Biochemist: The target is a DUF6922 domain-containing protein from Chloroflexota.

Target sequence: MTEPTARGRSPDRAGDERLPEHLRPLFWDTDFDRLRVEGHERYVIERVLEYGDVPQVRWMMRRFPKEQIAETLRRTRRLSPKSAHFWASILDVPIEEIRCLSASFRRRHREIWPA

Starting nanobody binder, numbered sequentially along the chain: EVQLVESGGGLVQPGGSLRLSCAASGRIKLILEYAWYRQAPGKGRELVAGIGLFGSIDYADSVKGRFTISRDNAKNTLYLQMNSLRPEDTAVYYCAAERMVFANDDDDDDDDSDYWGQGTLVTVSS

The two are predicted to dock like this:
Amino acid sequence: MTEPTARGRSPDRAGDERLPEHLRPLFWDTDFDRLRVEGHERYVIERVLEYGDVPQVRWMMRRFPKEQIAETLRRTRRLSPKSAHFWASILDVPIEEIRCLSASFRRRHREIWPA
Amino acid sequence: EVQLVESGGGLVQPGGSLRLSCAASGRIKLILEYAWYRQAPGKGRELVAGIGLFGSIDYADSVKGRFTISRDNAKNTLYLQMNSLRPEDTAVYYCAAERMVFANDDDDDDDDSDYWGQGTLVTVSS
């Protein structure tokens, strides 16, 4: 039974928290209607960091602790250098701590992120 | 803490133009949205125009085609170019900003995500 999303309640229910509808455009390559926050936090954060507009960014900042977003930034393998540099500045994360900005990572994955 | 200071208000004849500025100062790491609001005597405060971090813009129907909102991120300044002014545009104009607020941030300065200027008066009369 699908709970209405209008209530916006606590995410304590395992596997029940649906993403807000305004995030749908960021998940063009998955079944958005089946996607849940629990178990997919890094994936959801990664998509907002790379593709999010103001409403998605606002939701992400309110839903997840700052350190969880920062740790996602440090560990992600799926962020463009432009987005990684932007969010590094905002989250006060040193560039040298960000995996996808390391020289070795960029050398192995150059074909994905030109320049 | 962020402070917003409006300027550029004044007396202008119908059909004239004014450009309002709003200078943001303080700890300005990221402002997600700026907006201009106005409040005419005896009326509620209404949204005039908003502009998002990534360039999305929204205007009240009453000002579309006459007013232009813009932001200069290098100067942390918001602008409202007001053309073809009408007597009904007479109001105190307020700058508003939504600063980025992270959940569970323990810094007391980060508890307030909405900031307002003190307003600048625009009077349109012949």

All structures and binding outcomes here are computed predictions, not laboratory measurements.

What is the verdict on G52I/F102E?

Structural biologist: Predicted to be highly detrimental. The binder's F102, in CDR3, starts out against target M61, K66, I69, I90 and L91, while G52, in CDR2, just grazes target V54. The mutant cannot be placed reliably. A charge probably suits that largely hydrophobic patch poorly, but either mutation could be responsible. The starting design remains the incumbent.

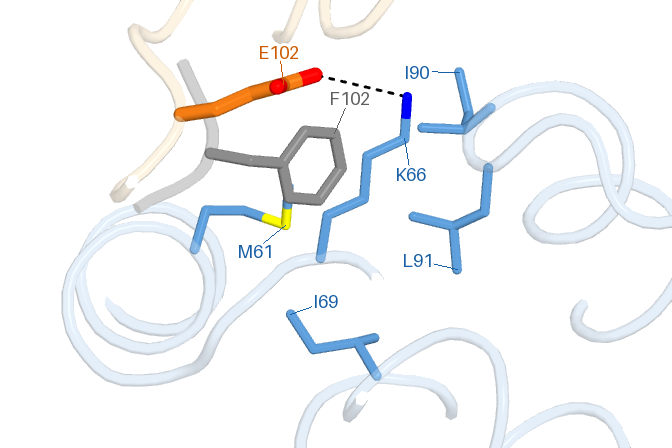
F102E, with the old side chain in gray, the new one in orange, and target M61, K66, I69, I90 and L91 in blue. Only one of the repeated predictions is pictured each time, with dashes for its possible hydrogen bonds; the description keeps to bonds found in a majority of the models.

Biochemist: What would you anticipate from L53I/N104D?

Structural biologist: A large predicted improvement, making this the incumbent. In CDR2, I53 rests on target F86 as the leucine does. In CDR3, N104 only brushes target P65, whereas D104 lies against P65 and K66 and hydrogen-bonds to the K66 backbone. Binder L32 also gains target V57, while binder E98 stops packing against R58. The new hydrogen bond may anchor the loop, though neither mutation can be credited alone.

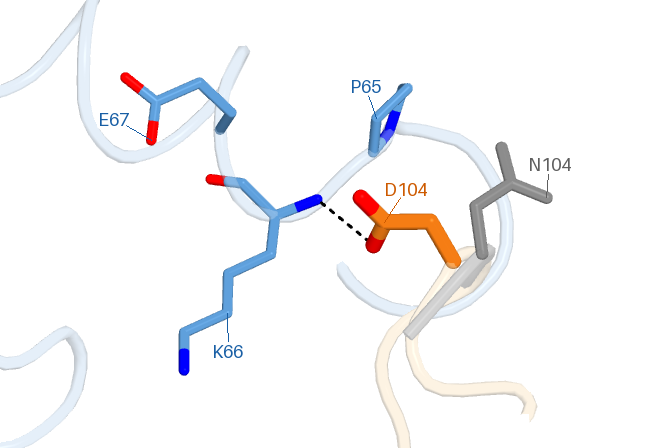
N104D beside target P65, K66 and E67.

Biochemist: Is the D109G design going to bind the target worse?

Structural biologist: No, about equally, by prediction. Neither aspartate nor glycine at this CDR3 position makes lasting contact with the target, so the side chain seems dispensable. The incumbent keeps D109.

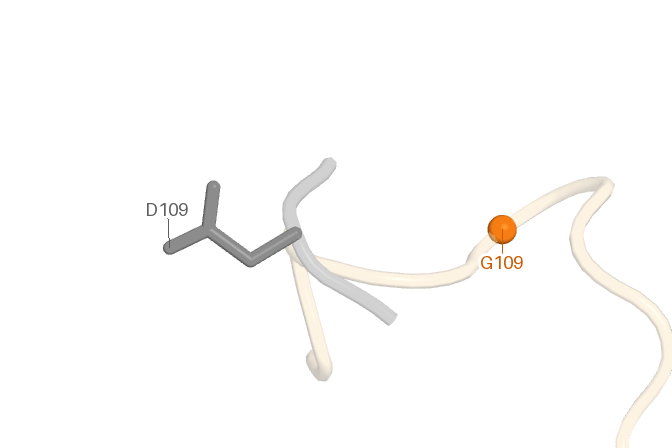
D109G, with the old binder laid onto the new pose and no target residue close enough to draw.

Biochemist: Would F54M be a step backward?

Structural biologist: Yes, modelled binding worsens sharply. F54, in CDR2, contacts target D53, V57 and F86. Methionine instead lies against target G52 and D53, with a backbone hydrogen bond to D53. Despite some gains elsewhere, binder E33 loses its salt bridge to target R58, and binder K29 its hydrogen bond to the S89 backbone. The flat aromatic ring probably spans V57 and F86 better than a flexible chain can.

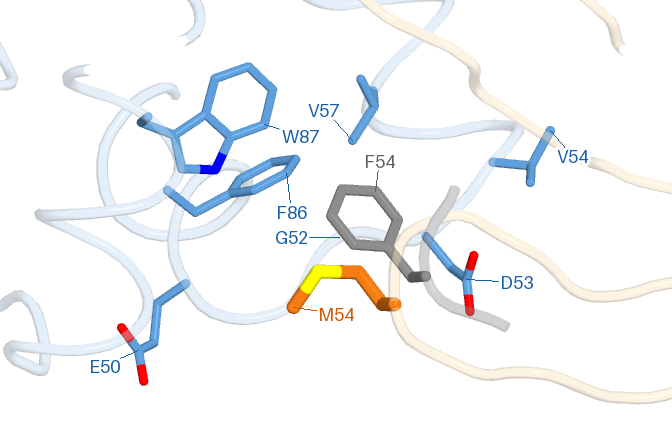
F54M among target G52, D53, V54, V57, F86 and W87.

Biochemist: Describe how G52D binds compared with the incumbent.

Structural biologist: Much more weakly, in the prediction. Where glycine hardly reaches target V54, aspartate presses against it and brings a negative charge near target D53. Binder I53 and F54 gain some packing, but the polar links from binder K29, E33 and S56 to target S89, R58 and D53, respectively, disappear. Crowding, compounded by repulsion, is a plausible cause.

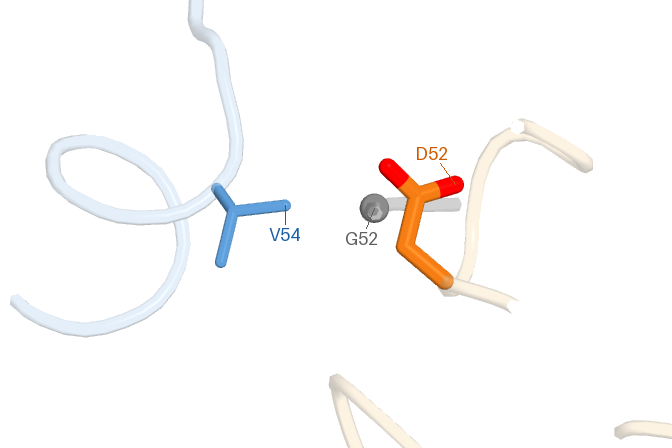
G52D next to target V54.

Biochemist: Is L32I/F102Y expected to keep, gain or lose binding?

Structural biologist: Likely to keep it, so the incumbent stands. I32, in CDR1, retains leucine's contacts with target V54, V57 and R58, and Y102 retains the ring's contacts with target M61, K66, I69 and L91. Binder F54 gains target V54 and binder A103 gains R63 and F64, but I53 leaves target F86. These conservative mutations may each be neutral, or they may cancel.

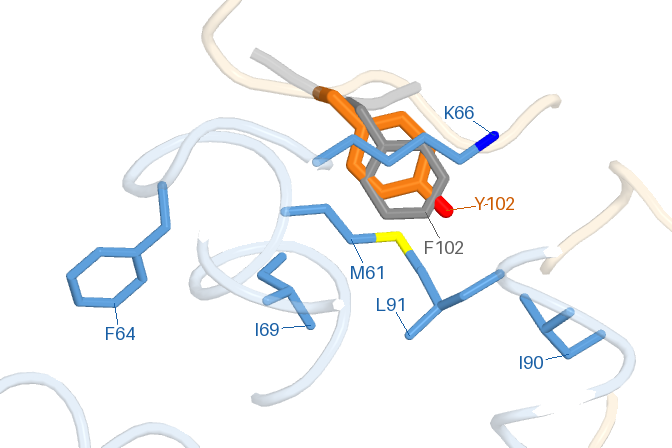
F102Y among target M61, F64, K66, I69, I90 and L91.

Biochemist: Your verdict on I53Y?

Structural biologist: Strongly detrimental, as modelled. Tyrosine meets target F86 just as isoleucine does, while binder L32 loses target V57. That hardly explains so large a drop, though the ring may be too bulky for CDR2 to settle well.

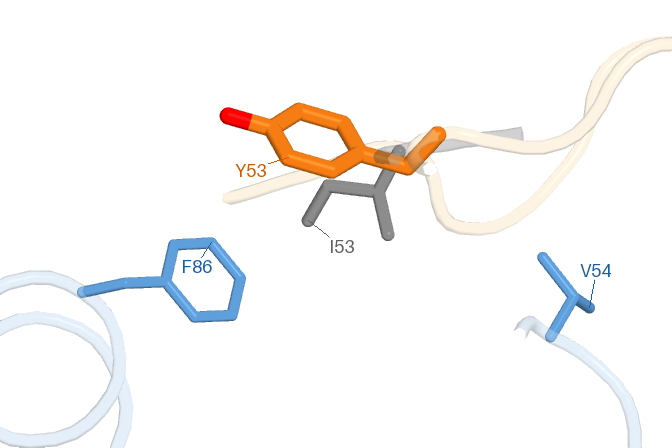
I53Y beside target V54 and F86.

Biochemist: If the binder carries L32V/G52W, what outcome do you anticipate?

Structural biologist: A steep predicted decline, with no dependable binding arrangement. Valine shortens the side chain covering target V54, V57 and R58, and tryptophan puts the largest side chain where glycine skims V54. Lost reach or crowding could each contribute.

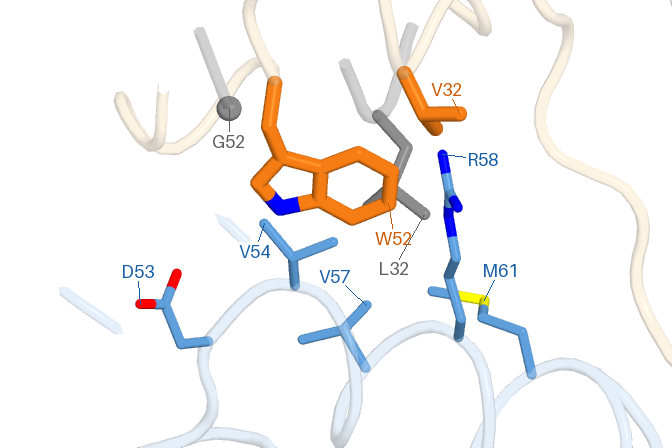
L32V/G52W with target D53, V54, V57, R58 and M61.

Biochemist: Is G52Y going to bind worse?

Structural biologist: Yes, it is computed to be far worse. Tyrosine makes fuller contact with target V54 than glycine does, so the contacts alone do not explain it. Since both a charged and an uncharged replacement fare badly, I infer that this position needs glycine's small size or backbone freedom.

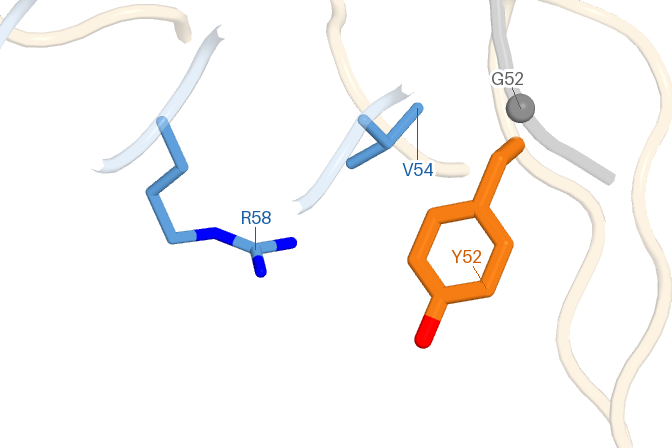
G52Y near target V54 and R58.

Biochemist: Would L32W/F54H set this binder back?

Structural biologist: Yes, predicted binding falls a long way, and the pose becomes uncertain. In the incumbent, L32 and F54 both lean on target V57. Tryptophan adds bulk and histidine adds polarity, and either could spoil that shared hydrophobic packing.

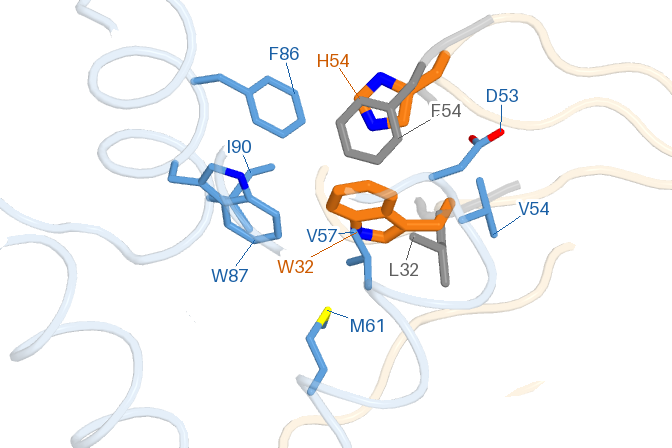
L32W/F54H among target D53, V54, V57, M61, F86, W87 and I90.

Biochemist: How does G52R/F54M compare with the incumbent?

Structural biologist: It is expected to bind far more weakly. Arginine reaches target D53 and V54, while methionine keeps target F86 and trades D53 and V57 for W87. Binder E33 again loses its salt bridge to R58. A positive charge near D53 does not rescue a design that gives up both the glycine and the ring.

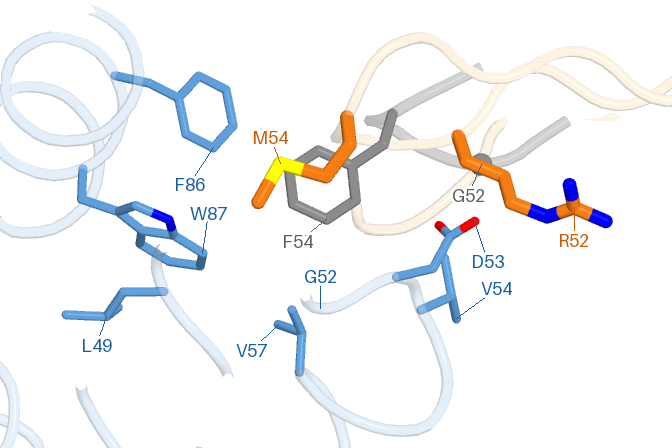
G52R/F54M with target D53, V54, V57, F86 and W87.

Biochemist: Should F102Q keep, gain or lose binding?

Structural biologist: It is predicted to lose some. Of phenylalanine's target partners, M61, K66, I69 and L91, glutamine holds only M61. Binder D104 also loses its hydrogen bond to K66, although binder V101 and A103 add packing. A polar amide seems a poor substitute for a ring on this greasy patch.

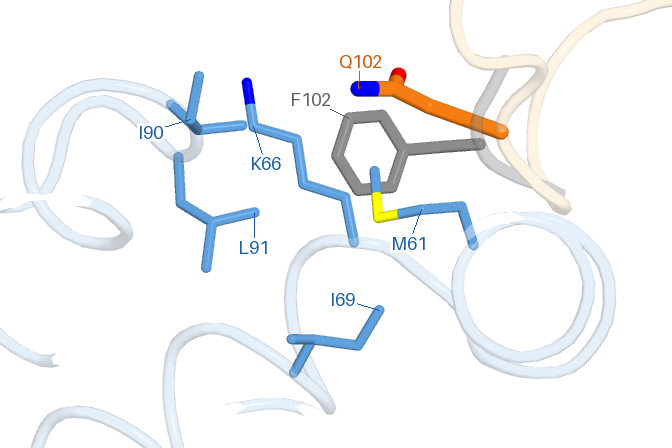
F102Q with target M61, K66, I69, I90 and L91.

Biochemist: And the verdict on I53W?

Structural biologist: Very detrimental, by prediction. Tryptophan, like isoleucine, sits against target F86, so the contacts offer no explanation. Together with I53Y, it suggests that this position accommodates a compact aliphatic side chain better than a large aromatic one.

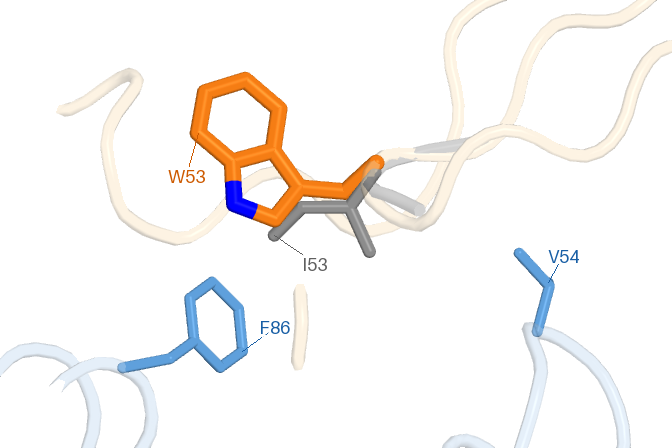
I53W beside target V54 and F86.

Biochemist: What would you anticipate from V101A?

Structural biologist: A decline in computed binding. V101, in CDR3, lightly touches target M61 and R62, and alanine grazes only M61. Binder M100 gains packing on target R58 and R62, and binder D112 a salt bridge to R62, so the loss is not obvious from the contacts. Branched valine may help hold the loop's shape.

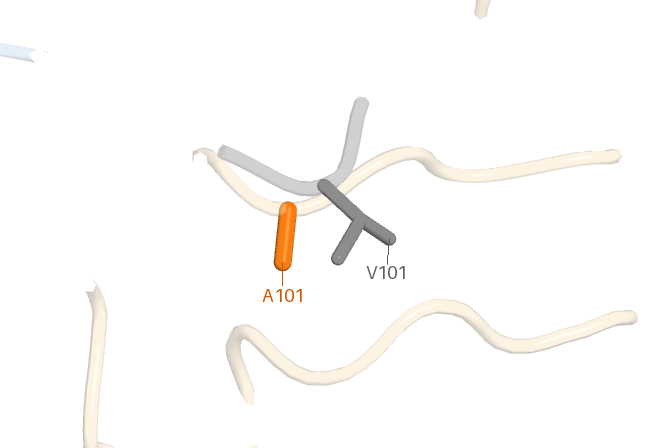
V101A, with no target residue near enough to draw.

Biochemist: Will L32E/A103M bind worse?

Structural biologist: Yes, much worse in the prediction, with no trustworthy pose. Glutamate puts a charge where leucine covers target V54 and V57, which may be costly even with R58 nearby. Methionine enlarges binder A103, which lies against target R62 and shares a backbone hydrogen bond with M61. The two effects cannot be separated.

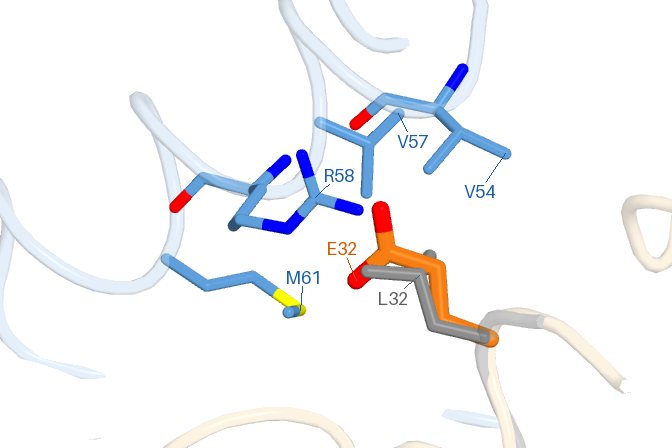
L32E, laid onto the earlier design's pose, with target V54, V57, R58 and M61.

Biochemist: Would F102Y alone be a step backward?

Structural biologist: No, a predicted step forward, and it becomes the incumbent. Tyrosine preserves the ring's contacts with target M61, K66, I69 and L91, while binder A103 gains target R63, F64 and P65. No hydrogen bond from the hydroxyl to the target appears, so the benefit may come from a better-seated loop. This also suggests that L32I offsets the gain in L32I/F102Y.

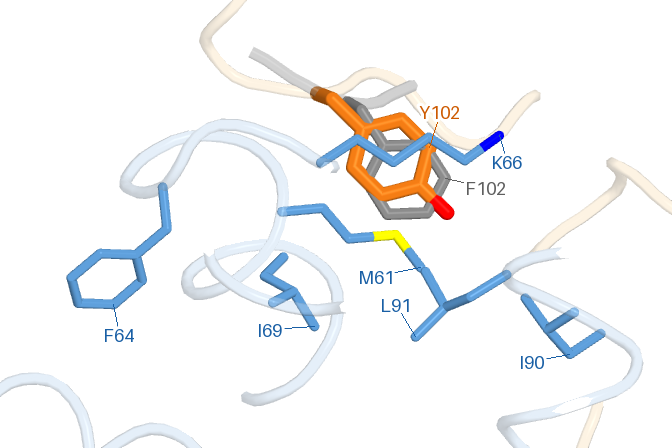
F102Y beside target M61, F64, K66, I69, I90 and L91.

Biochemist: Describe how G52D compares with this incumbent.

Structural biologist: Modelled binding is far weaker. Aspartate, like glycine, only skims target V54 here, but the binder adopts a different pose. It may be shifting to make room for the side chain, and Y102 does not compensate.

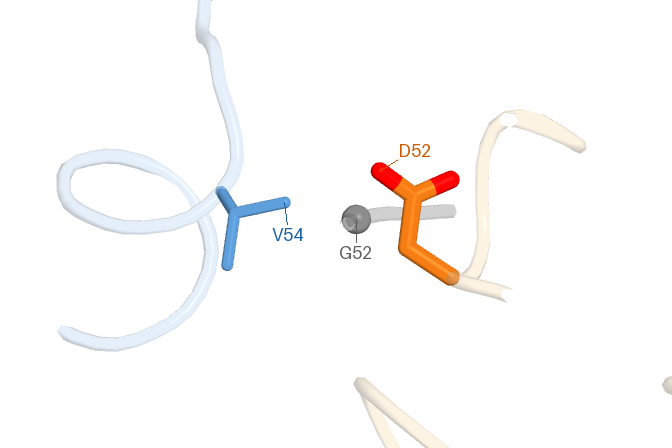
G52D near target V54.

Biochemist: Is I31V/G52D expected to keep, gain or lose binding?

Structural biologist: Expected to lose a great deal, with no reliable placement on the target. I31, in CDR1, has no persistent target contact, and G52 lies at the edge of target V54. Given its effect alone, G52D is the likelier cause, while the effect of I31V remains unknown.

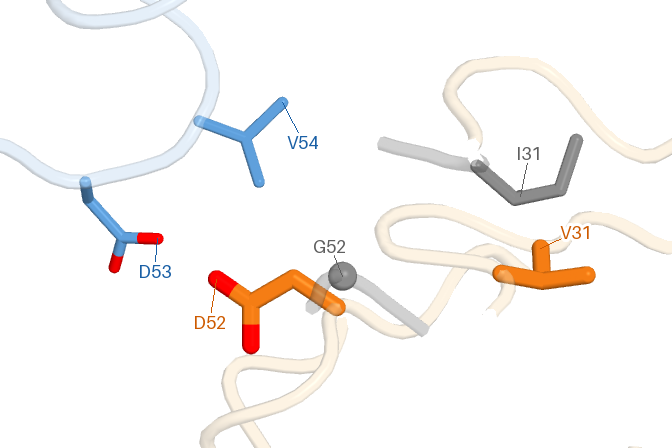
I31V/G52D, laid onto the earlier design's pose, with target D53 and V54.

Biochemist: Which design is best overall?

Structural biologist: The one carrying L53I/F102Y/N104D. It is predicted to bind far better than the starting design, and its interface is modelled with confidence.

Its sequence: EVQLVESGGGLVQPGGSLRLSCAASGRIKLILEYAWYRQAPGKGRELVAGIGIFGSIDYADSVKGRFTISRDNAKNTLYLQMNSLRPEDTAVYYCAAERMVYADDDDDDDDDSDYWGQGTLVTVSS

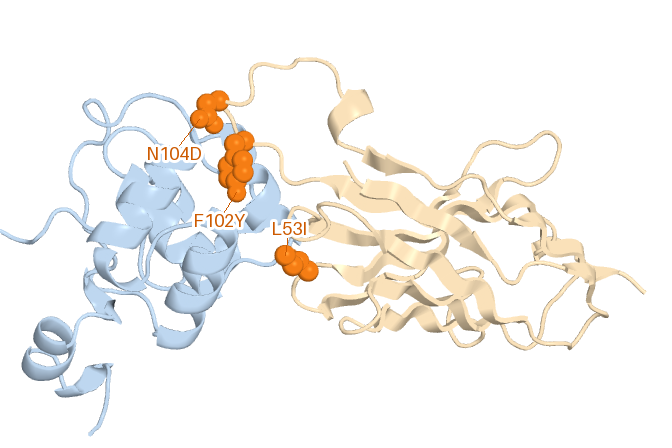
The whole final complex, with the target pale blue, the binder pale orange and the side chains that differ from the start as orange spheres.

Biochemist: What does this target want from a binder?

Structural biologist: The predictions favor hydrophobic packing on its helices, supported by polar links. In CDR3, that means an aromatic residue at 102, preferably tyrosine, against target M61, K66, I69 and L91. Alongside it, binder M100 covers target M61 and I90, A103 pairs with the M61 backbone, and D104 hydrogen-bonds to the K66 backbone. Valine is preferred to alanine at 101.

In CDR2, they favor glycine at 52, a compact aliphatic residue such as isoleucine at 53, and phenylalanine at 54 against target V57 and F86. In CDR1, leucine at 32 covers target V54, V57 and R58.

The best design also pairs binder E33 with target R58, binder E98 with R58 and R62, binder K29 with D92 and S89, and binder S56 with D53, although no mutation tests these positions directly.

The predictions argue against adding a side chain at 52, placing large aromatics at 53, swapping the ring at 54 for methionine, or replacing the ring at 102 with a flexible polar chain.